# Nanobody variants against a CYTH domain-containing protein

The target is a CYTH domain-containing protein from Actinomycetota.

Target sequence: MPLEIERKFLVTGDPPVDGAETRLIEQGYLPTGEGGTEVRIRRNDDQCRLTVKHGSGLVRTEVDLTMSPADFDALWPLTEGARVTKVRHKVLDGGVEIEVDVFQGGLRGLCVAEVEFADRDQAGRYTPPAWFGREVTGLPEFGNRSLARNGRPGGDR

Starting nanobody, numbered sequentially along the chain: QVQLVESGGALVQPGGSLRLSCAASGFTVRYYLMRWYRQAPGKEREWVAGILGGDDMTKYEDSVKGRFTISRDDARNTVYLQMNSLKPEDTAVYYCAKGQSFTKKDDADYWGQGTQVTVSS

A model of the two together, with the target as the first chain:
Amino acid sequence: MPLEIERKFLVTGDPPVDGAETRLIEQGYLPTGEGGTEVRIRRNDDQCRLTVKHGSGLVRTEVDLTMSPADFDALWPLTEGARVTKVRHKVLDGGVEIEVDVFQGGLRGLCVAEVEFADRDQAGRYTPPAWFGREVTGLPEFGNRSLARNGRPGGDR
Amino acid sequence: QVQLVESGGALVQPGGSLRLSCAASGFTVRYYLMRWYRQAPGKEREWVAGILGGDDMTKYEDSVKGRFTISRDDARNTVYLQMNSLKPEDTAVYYCAKGQSFTKKDDADYWGQGTQVTVSS
Repeated sequence: MPLEIERKFLVTGDPPVDGAETRLIEQGYLPTGEGGTEVRIRRNDDQCRLTVKHGSGLVRTEVDLTMSPADFDALWPLTEGARVTKVRHKVLDGGVEIEVDVFQGGLRGLCVAEVEFADRDQAGRYTPPAWFGREVTGLPEFGNRSLARNGRPGGDR
Repeated sequence: QVQLVESGGALVQPGGSLRLSCAASGFTVRYYLMRWYRQAPGKEREWVAGILGGDDMTKYEDSVKGRFTISRDDARNTVYLQMNSLKPEDTAVYYCAKGQSFTKKDDADYWGQGTQVTVSS
């Protein structure tokens, strides 16, 4: 399984989203015990997926399964209190695809850019564009599960 | 099978209002970027407005901003265009479209048949 290497930034400027592929993502987290295992269900377009992740930071174990919309609807009530709705723009900038997430509902006002890299050297050489703000890579409070459960970090930003 | 059916086009006097409807089947409108376009006789089709679910993120072409409102009814799987303060230059066939970005003119995956709006005295 290839490594997922990514850097994550707040977006405080105006991202160049004109013409970018744009879609709604709704996701929620099933109750799990302590131990770093995360079970997520996610709907993107008419595709529904169930994902099990274990670990954090730059290296994670992940299993990703297709599920029917009926199964999604059946599990969705179990995610109450742990959900994220966001609009994702796929932006090309400087030859790199950037996923710009504009959070909705109770997370309104939060905008996050994620960049995925082939290896650690590429990630280390990456120079963020001017419309990126503070880097939040690896900060647990900006992980989607924490956002879903706990809301925006800091509360007054 | 994807299908988009527009309705609500009519002849109306300047300053009047109309609401266009776009009933969708074969997909769930909430999860896709839905757009309205219009085409006047002898002119290229132009983008008018777009909407995506969640907080109903919307965008409008400058000439209609403040007069037109795009909206969505998830229970009916239908998109609307409320058109107020209509002008003769709004005369066109209006099309509903399912697309991948808010503003791209010709990137829509599917189009409806169109509904005629005529604004004249």

All structures and outcomes here are computed predictions, with no experimental confirmation.

## Y31M, L52I, M57F and S101N

Imagine a binder that differs from the starting design, our reference, only by Y31M, L52I, M57F and S101N. How would its affinity compare?

Result: Far lower predicted affinity. The reference's Y31 hydrogen-bonds to target E26, which methionine is ill suited to do, while L52 and M57 flank target V87 and S101 touches target G19. The variant cannot be placed reliably, so the cause is unclear.

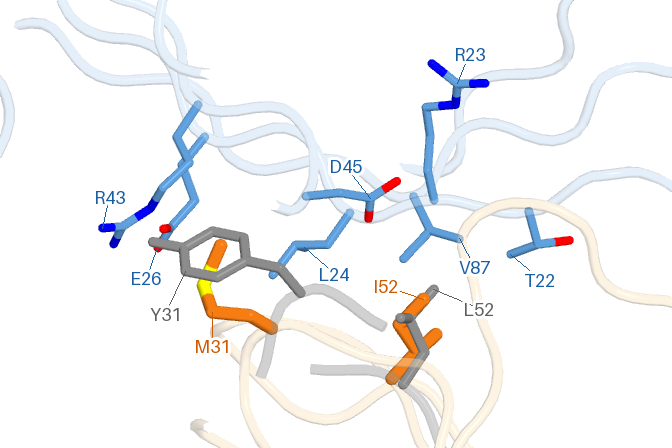
Y31M and L52I near target L24, E26 and V87, with old side chains gray, new ones orange and target residues blue. These views use one predicted model apiece and draw its polar contacts as dashes; the description keeps to bonds found in a majority of the models.

## T28V, R30W, Y31R and G53I

What happens to binding when the binder carries T28V, R30W, Y31R and G53I?

Result: Predicted binding deteriorates sharply. No dependable complex emerges. Valine cannot keep T28's hydrogen bond to target D46, nor tryptophan R30's salt bridge with target E26, and either loss may contribute.

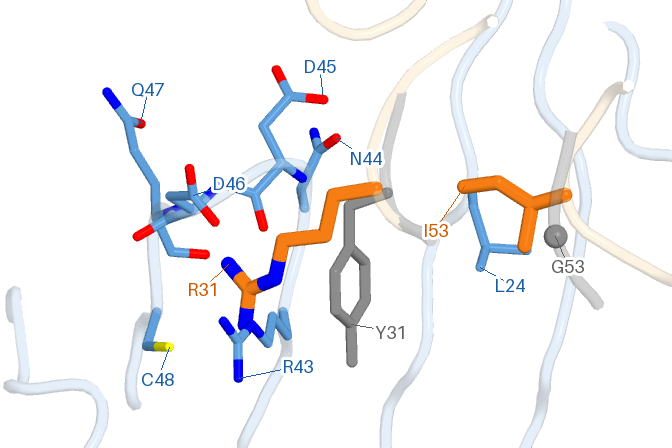
Y31R and G53I laid onto the reference pose, near target L24, R43 and D45.

## V29F, R30S, Y31R and G54P

Is the variant with V29F, R30S, Y31R and G54P predicted to be the better binder?

Result: No, it is predicted to be far worse. Serine removes the charge that pairs R30 with target E26, and phenylalanine adds bulk at V29, which has no lasting target contact. With the variant's placement uncertain, these are only suspects.

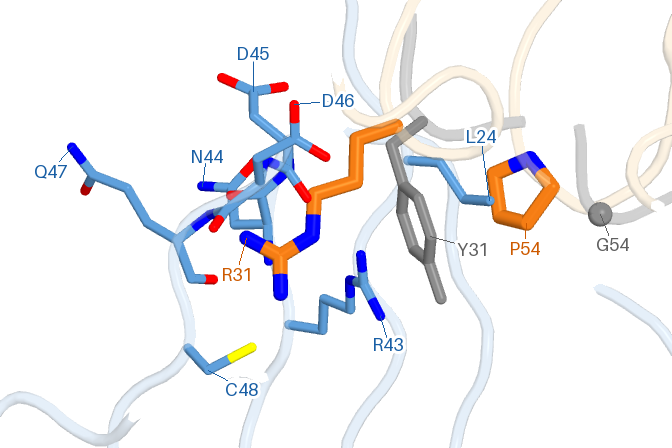
Y31R and G54P laid onto the reference pose, near target L24, R43 and D46.

## G54P and Q100N

Are G54P and Q100N together predicted to strengthen or weaken binding?

Result: They are predicted to strengthen it greatly, and this variant becomes the reference. Where G54 only grazes the target, proline rests against target T85 and Q104, perhaps also stiffening CDR2. N100 keeps the backbone hydrogen bond with target T22.

Elsewhere, binder F102 gains contact with target T22 and H89, and binder T103 bonds to the backbone of target G19. Binder R30 and Y31 lose their packing against target L24, and Y31 its bond to target E26. Neither edit can take sole credit.

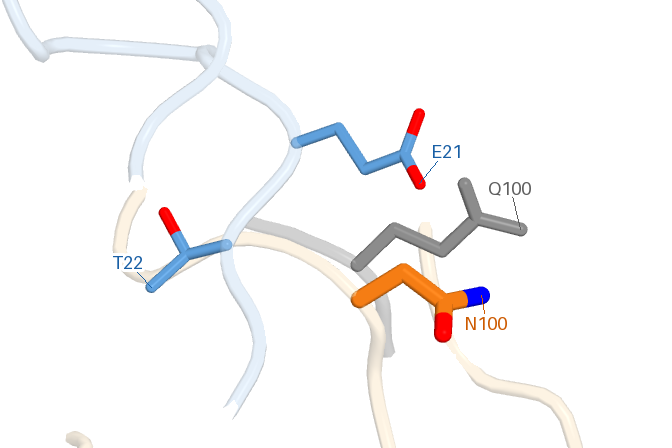
Q100N beside target E21 and T22.

## L52I

Compare the L52I variant with the reference: which is expected to bind more tightly?

Result: The L52I variant, which becomes the reference. Isoleucine keeps leucine's contacts with target R23, L24 and V87, though not T22 in this model, and binder N100 gains a hydrogen bond to target R23. Branching closer to the backbone may suit this partly hydrophobic patch.

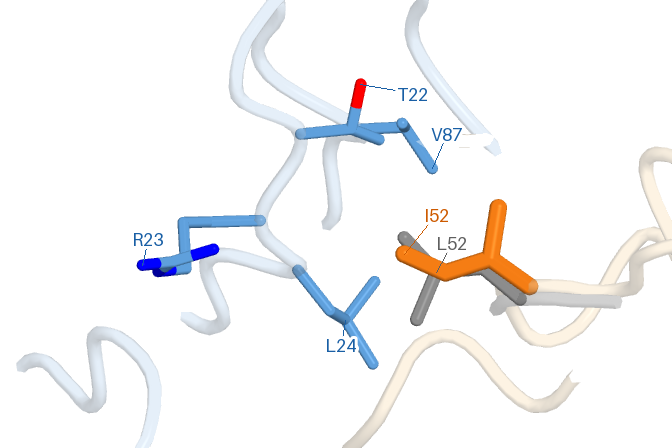
L52I among target T22, R23, L24 and V87.

## D55E and F102P

Suppose the binder differs from the reference only by D55E and F102P. How would its affinity compare?

Result: Much lower predicted affinity. D55 forms a salt bridge with target R108 and bonds to the backbone of target G105, while F102 leans on target H89. A longer acid or the missing aromatic ring could disturb these contacts, but no trustworthy pose shows which.

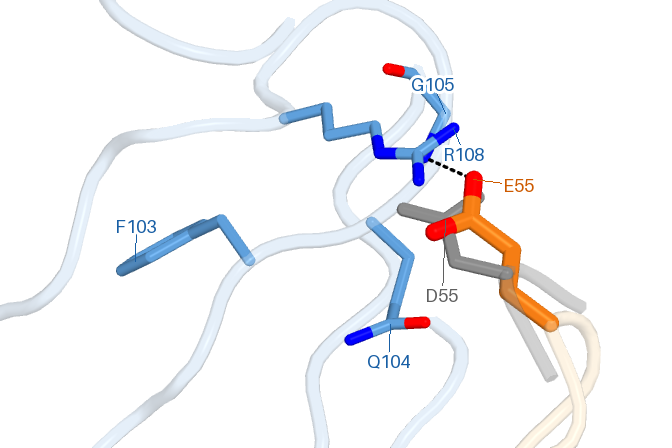
D55E near target Q104, G105 and R108.

## Y31E, I52N, M57I and K59M

How does binding respond to Y31E, I52N, M57I and K59M?

Result: It is predicted to deteriorate severely. The complex is unresolved, but chemistry suggests reasons. Y31E puts an acid near target E26, I52N makes a hydrophobic contact with target L24 and V87 polar, and K59M removes a salt bridge with target D18.

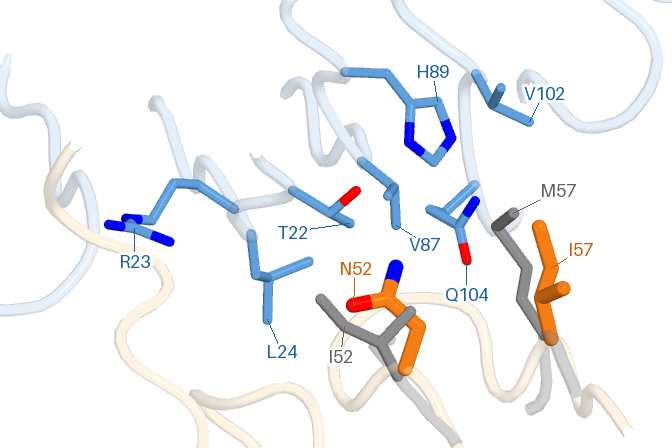
I52N and M57I laid onto the reference pose, near target L24, V87 and V102.

## R30Y, Y31R, M57L and T103G

Do R30Y, Y31R, M57L and T103G make a better predicted binder?

Result: Yes, it is predicted better and becomes the reference. The salt bridge with target E26 passes from binder position 30 to R31, which also pairs with target D73, despite lying near the positive target R43. L57 keeps contact with target V87 but loses target V102.

G103 gives up threonine's bonds to target D18, while binder K59 settles against that residue and binder F102 gains backbone hydrogen bonds with target G19 and A20. The gain may reflect both charge and backbone pairing. Y31R also appears in two much poorer variants, so context seems to matter.

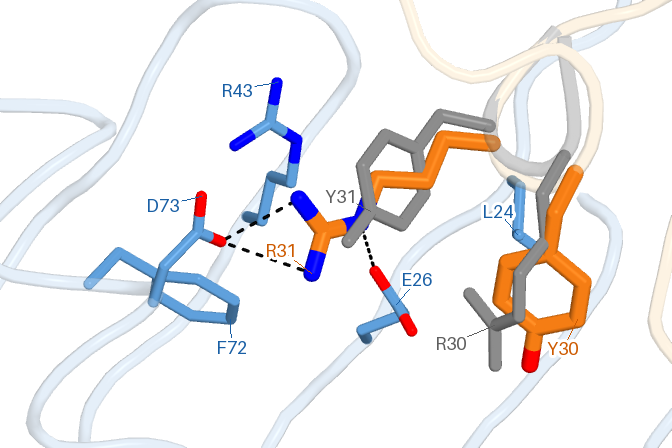
Y31R and R30Y near target E26, R43 and D73.

## Y32H

Is Y32H predicted to strengthen or weaken binding?

Result: Neither; predicted binding stays about the same, and the reference keeps Y32. Histidine preserves the contact with target D45 and the hydrogen bond to target D46. The lost bond to target R43 therefore seems dispensable.

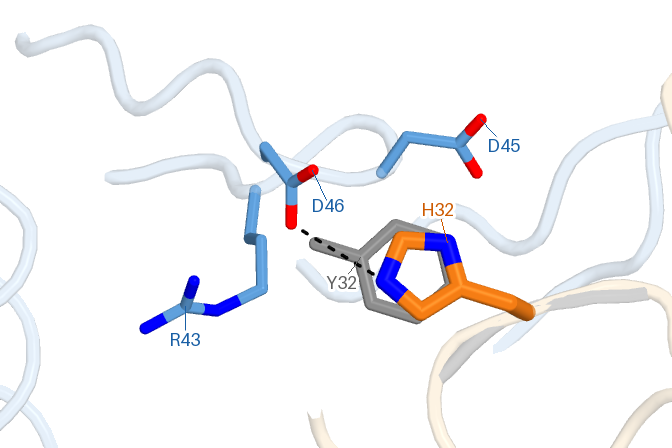
Y32H beside target R43, D45 and D46.

## S101R and F102P

Which is modelled to bind more tightly, the variant with S101R and F102P or the reference?

Result: The reference. Its S101 touches target G19, and its F102 lies against target V17, T22 and H89 while bonding to the target backbone. Neither replacement holds a steady contact. Proline lacks both the aromatic ring and a backbone NH, which plausibly contributes.

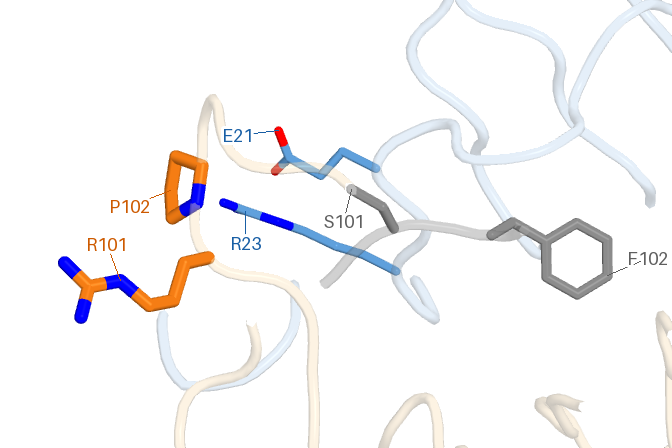
F102P and S101R near target E21 and R23, with the old binder laid onto the new pose.

## G53N, P54Y, D55T and L57Y

Picture the reference with G53N, P54Y, D55T and L57Y. How would its affinity compare?

Result: Far lower predicted affinity. No convincing binding mode appears. Threonine cannot replace D55's salt bridge with target R108, and three larger side chains may crowd the surface around target T85, V87 and Q104.

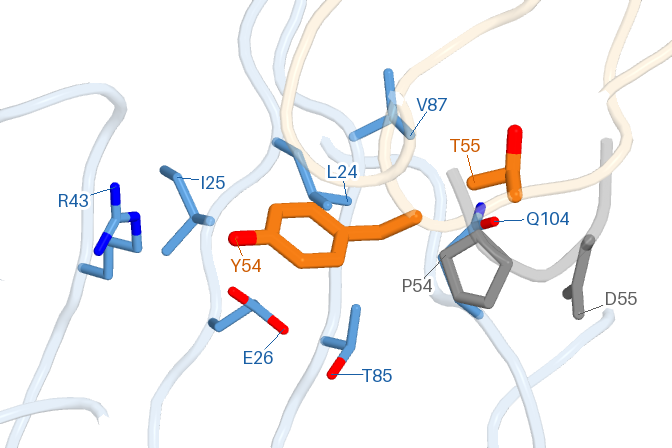
P54Y and D55T laid onto the reference pose, near target T85, V87 and Q104.

## N100D and S101D

What happens to binding with N100D and S101D?

Result: Predicted binding deteriorates. D100 still bonds to target T22 but loses the bond to target R23, and D101 leaves target G19. Binder F102 also loses its backbone bonds to target G19 and A20. Two acids near target E21 may unsettle the loop.

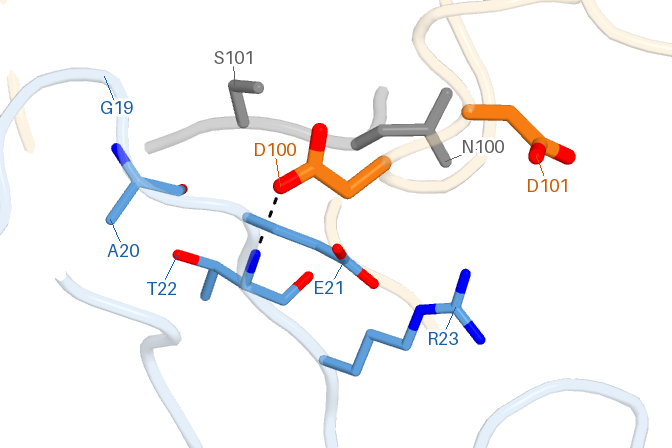
N100D and S101D along target G19 to R23.

## R31I, P54S, D55E and N100E

Is the variant with R31I, P54S, D55E and N100E predicted to bind better?

Result: No, it is predicted to be much worse. I31 forfeits the salt bridges with target E26 and D73, although binder Y30 now bonds to that glutamate. S54 trades proline's packing for a backbone bond to target Q104, and E100 sits near the like-charged target E21. E55 retains aspartate's contacts, making the other edits likelier causes.

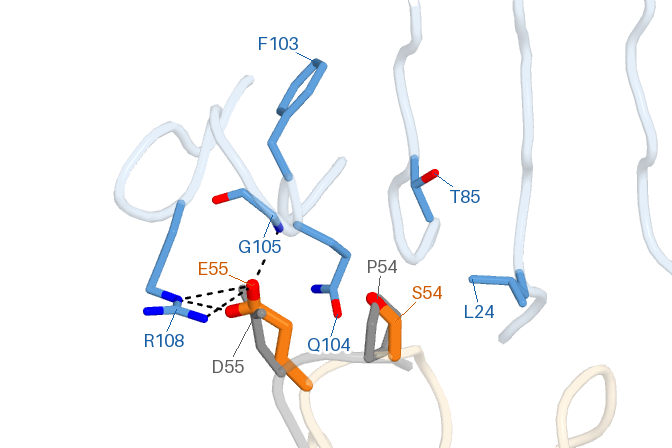
D55E and P54S near target T85, Q104 and R108.

## Y30F and L33D

Are Y30F and L33D expected to strengthen or weaken binding?

Result: They are predicted to weaken it greatly. Both positions only brush the target before and after, and binder K59's lost packing against target D18 hardly explains so large a drop. A charge replacing hydrophobic L33 may disturb the binder's own loops.

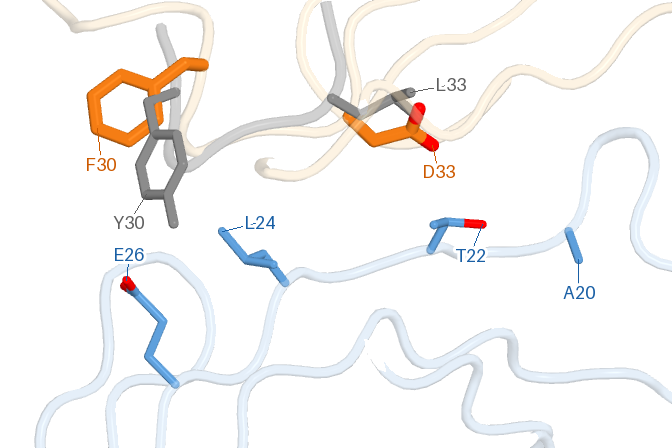
Y30F and L33D near target T22, L24 and E26.

## Y32F, G53K, D55I and K104S

Set the variant with Y32F, G53K, D55I and K104S against the reference: which is predicted to bind more tightly?

Result: The reference, by a wide margin. The variant finds no clear position on the target. Y32F removes a hydroxyl at a residue that bonds to target R43 and D46, D55I removes the partner of target R108, and G53K adds bulk and charge. Any of these could matter.

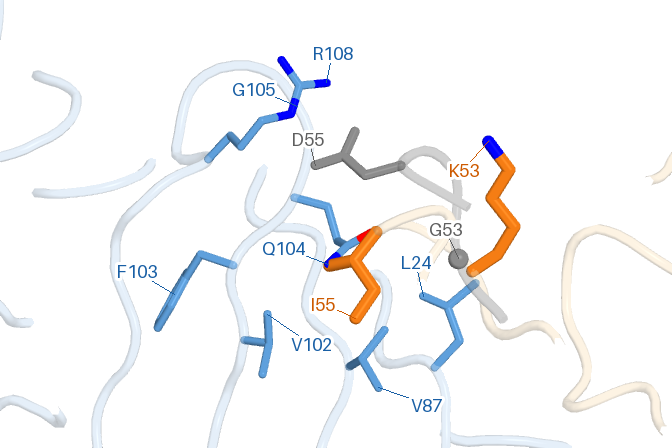
D55I and G53K laid onto the reference pose, near target V87, Q104 and R108.

## Y30S and N100E

Imagine changing only Y30S and N100E. How would affinity compare?

Result: Predicted affinity is comparable, and the reference stays. S30, like tyrosine, makes little contact. E100 keeps the backbone bond with target T22 and forms a salt bridge with target R23, but approaches the negative target D45. Meanwhile, binder R31 loses its bridge to target E26, so gains and losses may cancel.

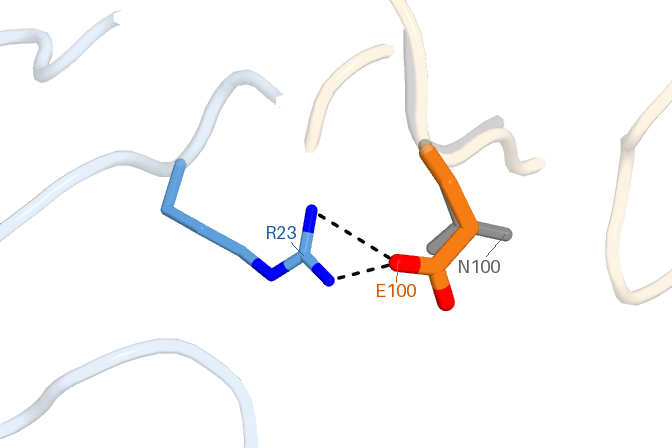
N100E beside target R23.

## What this target wants from a binder

The best design carries R30Y, Y31R, L52I, G54P, M57L, Q100N and T103G, and is predicted to bind far better than the start.

Its sequence: QVQLVESGGALVQPGGSLRLSCAASGFTVYRYLMRWYRQAPGKEREWVAGIIGPDDLTKYEDSVKGRFTISRDDARNTVYLQMNSLKPEDTAVYYCAKGNSFGKKDDADYWGQGTQVTVSS

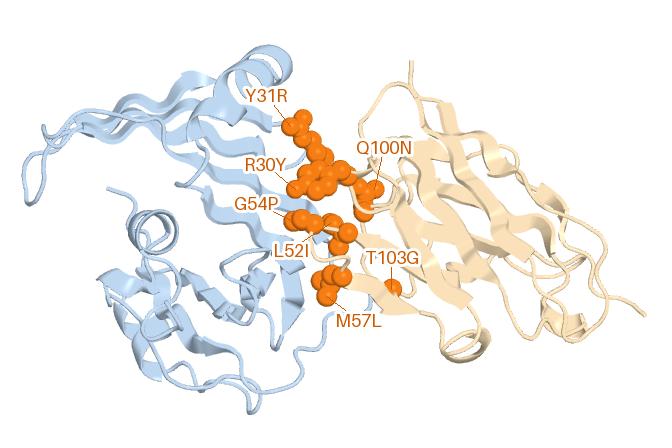
The whole final complex, with the target pale blue, the binder pale orange and side chains that differ from the start as orange spheres.

In CDR1, the predictions favor a positive charge within reach of target E26, supplied here by R31, which also meets target D73. Binder position 32 accepts tyrosine or histidine, both hydrogen-bonding rings, beside target D45 and D46.

In CDR2, they favor isoleucine at 52 and an aliphatic residue at 57 against target V87, glycine at 53, proline at 54 against target T85 and Q104, and aspartate at 55 facing target R108. Binder K59 complements target D18.

In CDR3, they favor backbone pairing with target G19, A20 and T22, with binder N100 bonding to target R23 and binder F102 laying its ring against target V17, T22 and H89.

The predictions disfavor variants with added bulk at binder position 53, proline at 102, aspartate at 33, paired acids at 100 and 101, or a replacement for D55. Only L52I and Y32H are tested alone, so the other preferences are inferred from combined edits and modelled contacts.